# Designing a minibinder against a Desulfobacterales metal-binding protein

Our target is a metal-binding protein from Desulfobacterales.

Target sequence, possibly one domain of the protein: MNSELNSKASGHVALDELFQTKGYTDYKWINPKEIIVSQWARIKCMFGCGKYGNNSSCPPNVPSVAECEKFFHEYSDAVIFRYQKKVDKPGDRHKWSRKVNSDLLKLERAVFFSNYPKAFLFFMDSCSICAECTGERVTCKEPRLSRPSPEAFAVDVFSTVRRFGFPIEVLSDYSQAMNRFSFLMIQ

Starting binder: SLEIRDKEFAKELFRLALLQYGPPEMTKESIDELIESIEDIIAFEEGDDNVFKARLKSGELIEQRF

In silico complex, binder last:
Amino acid sequence: MNSELNSKASGHVALDELFQTKGYTDYKWINPKEIIVSQWARIKCMFGCGKYGNNSSCPPNVPSVAECEKFFHEYSDAVIFRYQKKVDKPGDRHKWSRKVNSDLLKLERAVFFSNYPKAFLFFMDSCSICAECTGERVTCKEPRLSRPSPEAFAVDVFSTVRRFGFPIEVLSDYSQAMNRFSFLMIQ
Amino acid sequence: SLEIRDKEFAKELFRLALLQYGPPEMTKESIDELIESIEDIIAFEEGDDNVFKARLKSGELIEQRF
């Protein structure tokens, strides 16, 4: 028991150094079993998002809510990263998300080869690698680079990040910056 | 033995890397065939490019970057 806790703490130190060297400073280690997966979040996608059925990494192209929960429960370690950005022009949000997610794929790869071959990334926002998404998992043109967002796996992101104590924005300035989150499953 | 297990671990890591980051046209079956054709993993060089060097049962030397 103590050797397992010491090994986990040692692994976190090494990964913390990797994260910080690559410029990631706003993140928290979490127990993935405490990620809030809910049918309500899936229903919100079905009846509230234009990407439902139109993005290769959004529902219904992803596992069921129950399967997504089982996936998270197979892990013992994960990290939630937070991003804040003011986006002033039409289309700048999309460009920002693509850049963030491109860099996160490099981070996932670094973690994978640092002794964590189960490393698996959840994108900030829906996958936008392709100019025009095929809309189906089986015809995805980038099947090995594409990743779901946490919302696509039925994660109630707001409730989850609040549970882990991520700071609340200043109310009067809220409309000038947005908070977005990505997850990295470790082991 | 330890040496045999180390080589098998290196082959399994290579297989997993191909599944996660390999060319999209490679199927699970073609990856498995490649891994089965490997006699020895000569080196794994972690860095900006994660490079596997292997010798095939044919004697051919190959290199794969990630």

Every verdict on binding here comes from scoring a predicted structure, so structures and outcomes alike are computed, not measured.

## The binder's first helix

We begin with Y21K/P24T/E46K. The binder's Tyr21 hydrogen-bonds to target Glu108 and the backbone of Arg109, and rests against Arg109, Phe112 and Phe113. Pro24 touches target Pro143, and Glu46 touches target Phe113. The variant scores far below the starting design, which remains our parent sequence. No reliable binding pose emerges. Losing the well-connected tyrosine is a plausible cause, but three mutations arrive together.

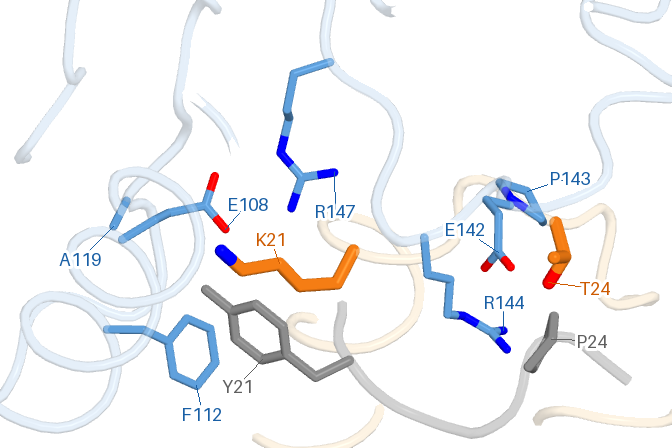
Y21K/P24T laid onto the parent's pose, with old side chains gray, new ones orange and target residues, including Glu108, Phe112 and Pro143, blue. Here and below, any dashes link polar atoms that lie close in one sampled model; the text follows the consensus of the predictions, so the two can differ.

Next comes Q20R. The binder's Gln20 lies against target Phe112 and hydrogen-bonds to Glu108 and the backbone of Ala119. This mutation is predicted to stabilize the complex, and it enters the parent sequence. Arginine forms a salt bridge with target Glu108, keeps the Phe112 and Ala119 contacts, and reaches the backbone of Pro117. The charge pairing probably outweighs both the nearby positive charge of target Arg147 and the loss of Tyr21's hydrogen bond to target Arg109.

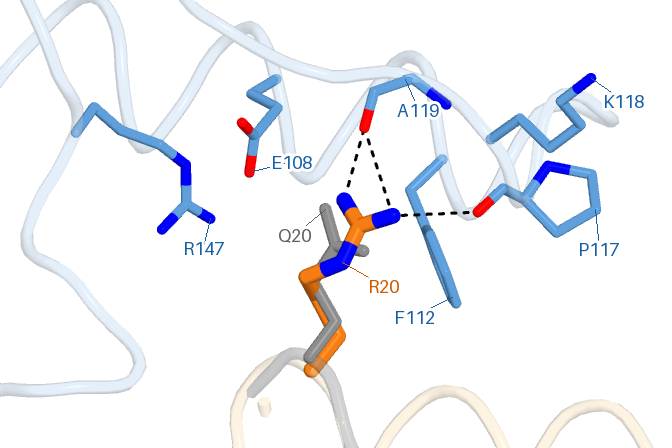
Q20R among target Glu108, Phe112, Pro117, Ala119 and Arg147.

Now consider A17M, where the binder's small Ala17 sits against target Phe112 and Phe113. The result is a much poorer predicted binder, and we keep alanine. The complex has no dependable arrangement, perhaps because this parent sequence cannot accommodate a longer side chain beside the two rings.

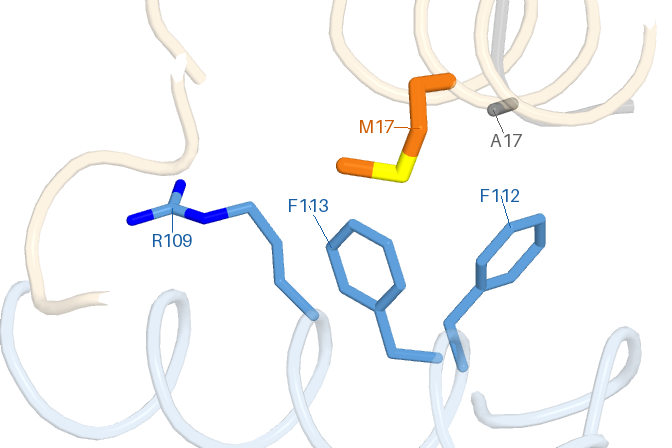
A17M beside target Arg109, Phe112 and Phe113.

## The second helix, the strands and their neighbors

E36K reverses a charge on the binder's second helix, where Glu36 has no lasting contact with the target. It scores below the parent sequence and is dropped. Lysine makes no lasting contact either, but the interface shifts: among other changes, binder Glu46 gains a salt bridge to target Lys22, while Arg20 loses its packing against target Phe112. Any effect seems indirect.

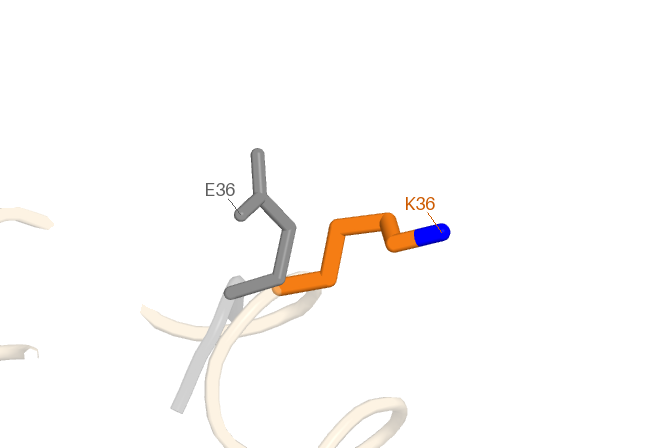
E36K, with the old binder laid onto the new pose and no target residue near enough to draw.

The next trial combines L2I/N50Q/S58N. Of these binder residues, only Asn50 consistently touches the target, at Phe113. The combination is predicted to be advantageous, and all three mutations carry forward. Gln50 still meets Phe113, binder Asp48 gains a salt bridge to target Lys22, and Tyr21 settles against target Glu108, although some other contacts disappear. The longer glutamine may help seat the binder, but this trial alone cannot assign credit.

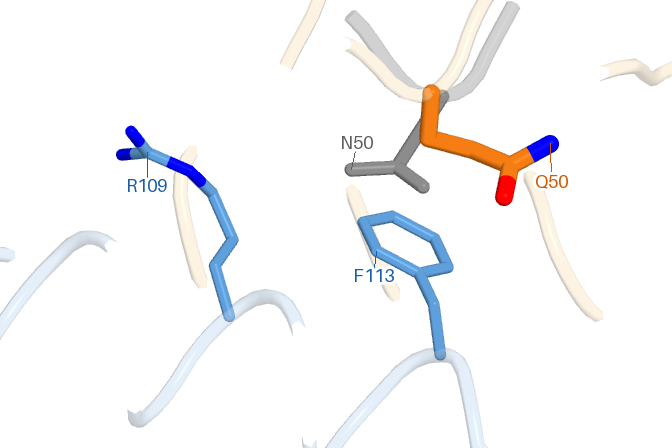
N50Q beside target Arg109 and Phe113.

Take Y21F/D48N/Q50M. The binder's Tyr21 hydrogen-bonds to target Glu108 and lies against it, Arg109 and Phe112; Asp48 pairs with target Lys22; Gln50 touches target Phe113. We get a poorer predicted binder, so the parent sequence stands. Phe21 retains the Arg109 and Phe112 contacts but loses Glu108, Asn48 only grazes Lys22, and Met50 stays on Phe113. With much of the packing preserved, the missing hydroxyl and negative charge are the likely costs.

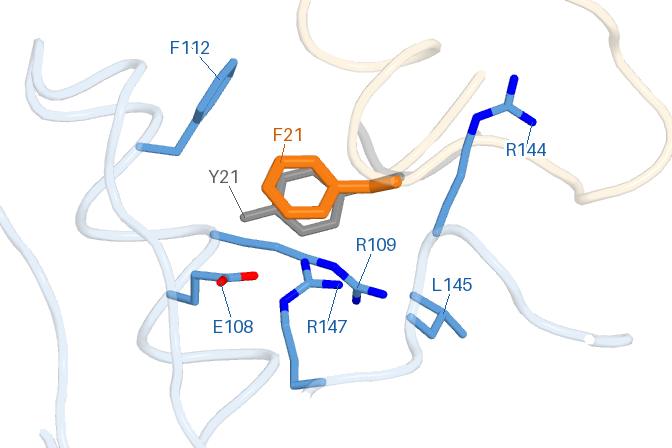
Y21F with target Glu108, Arg109, Phe112 and Arg144.

Q50N restores the binder's original asparagine where Gln50 rests on target Phe113. The reversal is predicted to destabilize the complex, and glutamine stays. Asn50 still touches that ring, but amid several shifts the salt bridge from binder Asp48 to target Lys22 vanishes. This isolates a contribution from glutamine, whose extra methylene may help position the neighboring loop.

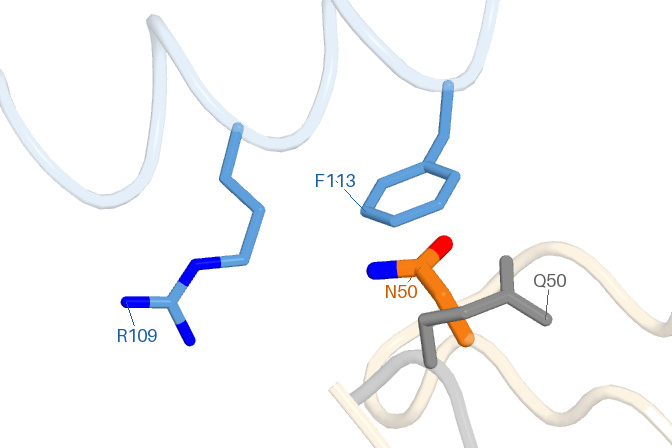
Q50N beside target Arg109 and Phe113.

## The first helix and the loop that follows

In L18Q, we change a binder leucine whose backbone hydrogen-bonds to target Arg144. The variant scores far below the parent sequence and is set aside. Gln18 hardly reaches Arg144. Since the lost bond belongs to the backbone, leucine may act by holding the helix in place, though the contacts do not fully explain so large a drop.

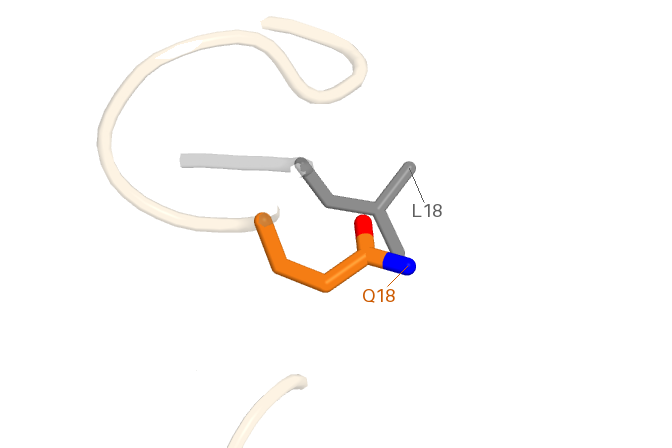
L18Q, with no target residue near enough to draw.

What about Y21I? The binder's tyrosine supplies a hydrogen bond to target Glu108 and packing against Glu108, Arg109 and Phe112. The mutation is predicted to be severely damaging, and we discard it. No convincing pose is found. Short, branched isoleucine presumably replaces neither the flat ring nor its hydroxyl.

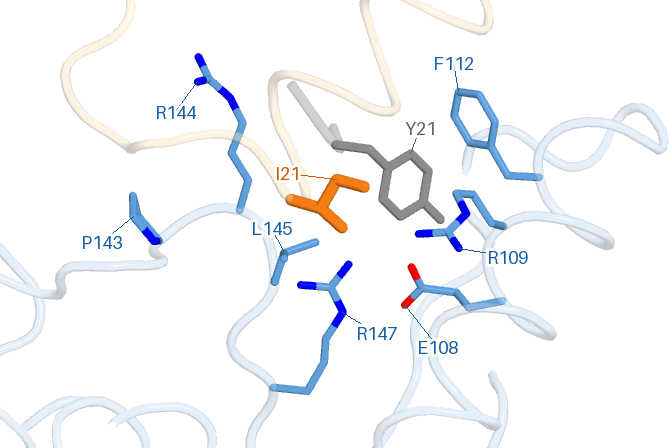
Y21I laid onto the parent's pose, near target Glu108, Arg109 and Phe112.

Y21M puts a flexible side chain in place of that same tyrosine, with the same contacts at stake. It gives a far poorer predicted binder, so tyrosine remains. Again the binder's placement is uncertain, suggesting that hydrophobic character alone is insufficient here.

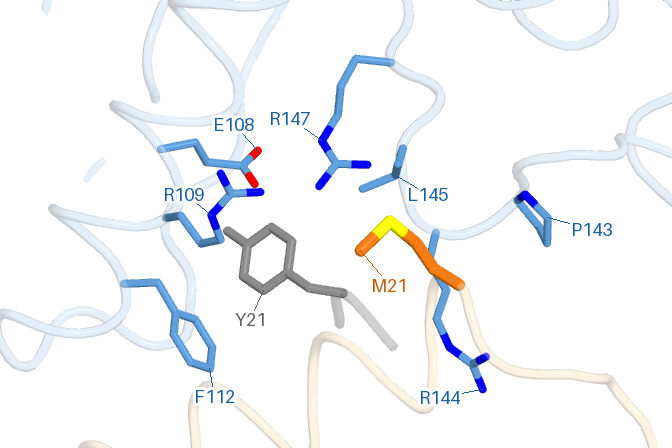
Y21M laid onto the parent's pose, near target Glu108, Arg109 and Phe112.

We turn to A17F/D40E/I62E. The binder's Ala17 touches target Phe113, while Asp40 and Ile62 have no regular partner on the target. Together these mutations are predicted to destabilize the complex greatly, and none is kept. There is no trustworthy pose to inspect. A rigid ring might crowd the interface, or glutamate at position 62 might disturb the binder's fold; we cannot separate the effects.

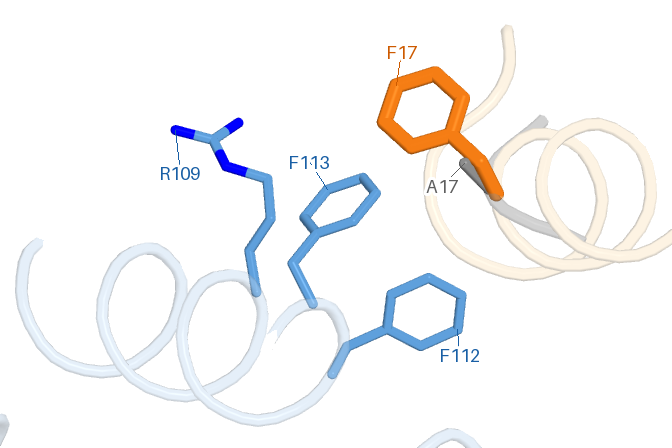
A17F beside target Arg109, Phe112 and Phe113.

M26E changes the binder's loop, where the backbone of Met26 hydrogen-bonds to target Arg144. It scores below the parent sequence, and we retain methionine. Glu26 preserves the backbone bond but forms no salt bridge with the arginine, and binder Tyr21 loses its packing against target Glu108. The added charge apparently finds no partner to compensate.

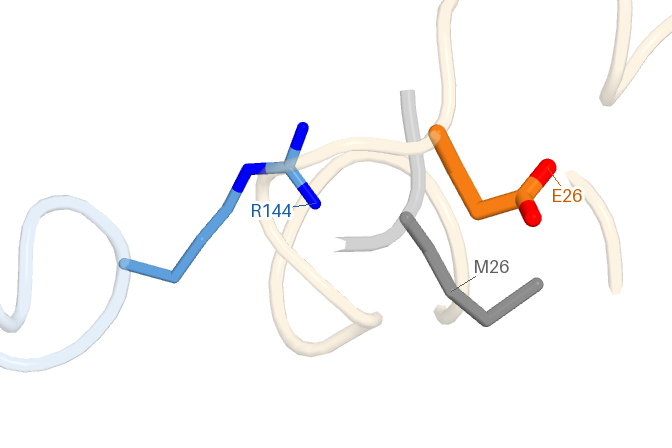
M26E beside target Arg144.

## Around the target's Phe113 and Asn115

Now we try A17M in the parent sequence carrying L2I/N50Q/S58N, where binder Ala17 touches target Phe113. This time the mutation is predicted to be advantageous, and we adopt it. Met17 lies against target Arg109 and Phe112. Binder Ile2 gains contacts with target Phe113 and Ser114, and binder Ile4 with Phe113, while the binder's Leu18 and Phe66 lose contacts. The intervening mutations may allow a seating that makes room for flexible methionine. Notice how one mutation gives opposite outcomes in two backgrounds.

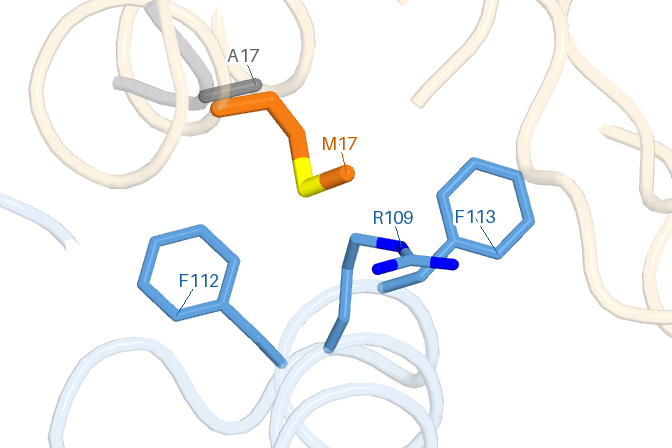
A17M with target Arg109, Phe112 and Phe113.

F9R replaces the binder's Phe9, which leans on target Asn115. The variant scores above the parent sequence and takes its place. Arg9 has no persistent target contact, but binder Met17 now reaches target Phe113 as Ile4 leaves it. Arginine may suit a water-exposed edge better than phenylalanine, although the contacts offer no clear explanation.

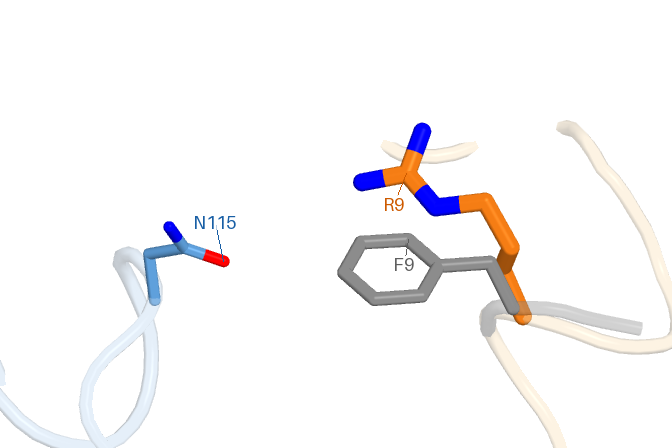
F9R beside target Asn115.

Consider I2N/R20V/P23W. The binder's Ile2 touches target Phe113 and Ser114; Arg20 engages target Glu108, Phe112 and Ala119; and the backbone of Pro23 hydrogen-bonds to target Arg144. This set is predicted to be highly damaging, leaving the parent sequence unchanged. No credible pose appears. Valine cannot form arginine's salt bridge, but lost isoleucine packing or a reshaped loop could also contribute.

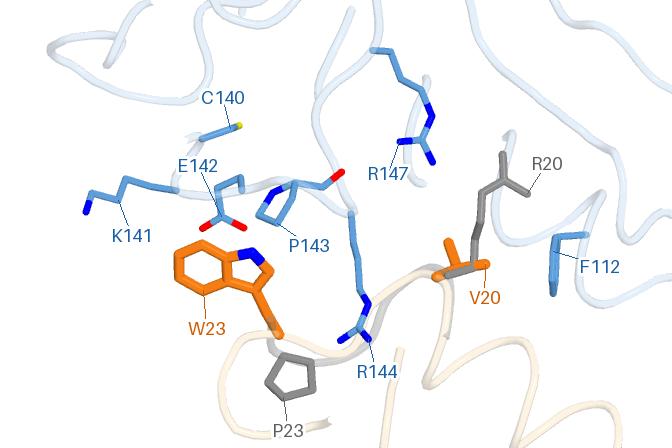
R20V/P23W laid onto the parent's pose, near target Phe112, Pro143, Arg144 and Arg147.

## The whole interface

The best design carries L2I/F9R/A17M/Q20R/N50Q/S58N. It scores far above the starting binder, and its interface is predicted with confidence.

Final sequence: SIEIRDKERAKELFRLMLLRYGPPEMTKESIDELIESIEDIIAFEEGDDQVFKARLKNGELIEQRF

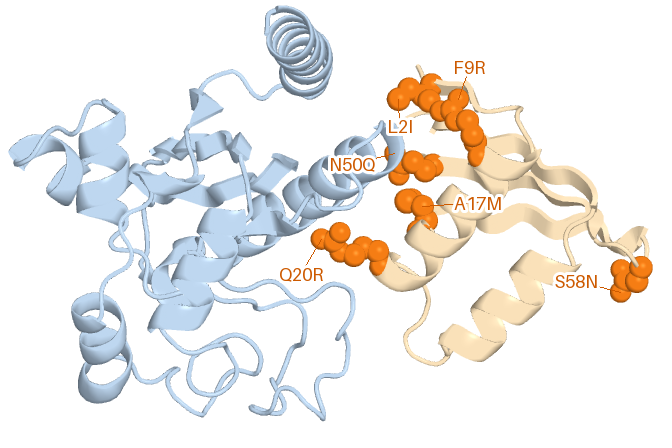
The final complex, with the target pale blue, the binder pale orange and side chains that differ from the start as orange spheres.

So what does this target want? The predictions favor hydrophobic cover for its Phe112 and Phe113, supplied by binder Ile2, Leu13, Leu16, Met17 and Phe52. Methionine at position 17 is favored only in a suitable background. Beside this patch, they favor arginine at binder position 20 and tyrosine at 21, each combining packing with a polar bond to target Glu108.

At the edges, the predictions prefer glutamine to asparagine at binder position 50, accompanied by a salt bridge from Asp48 to target Lys22, and arginine to phenylalanine at position 9. Target Arg144 is held by the binder's backbone, and nearby Leu18 and Met26 in the binder fare better than the polar replacements tried. The predictions argue against nonaromatic residues at position 21, against lysine at 36, and against assuming that a position away from the target is free to change.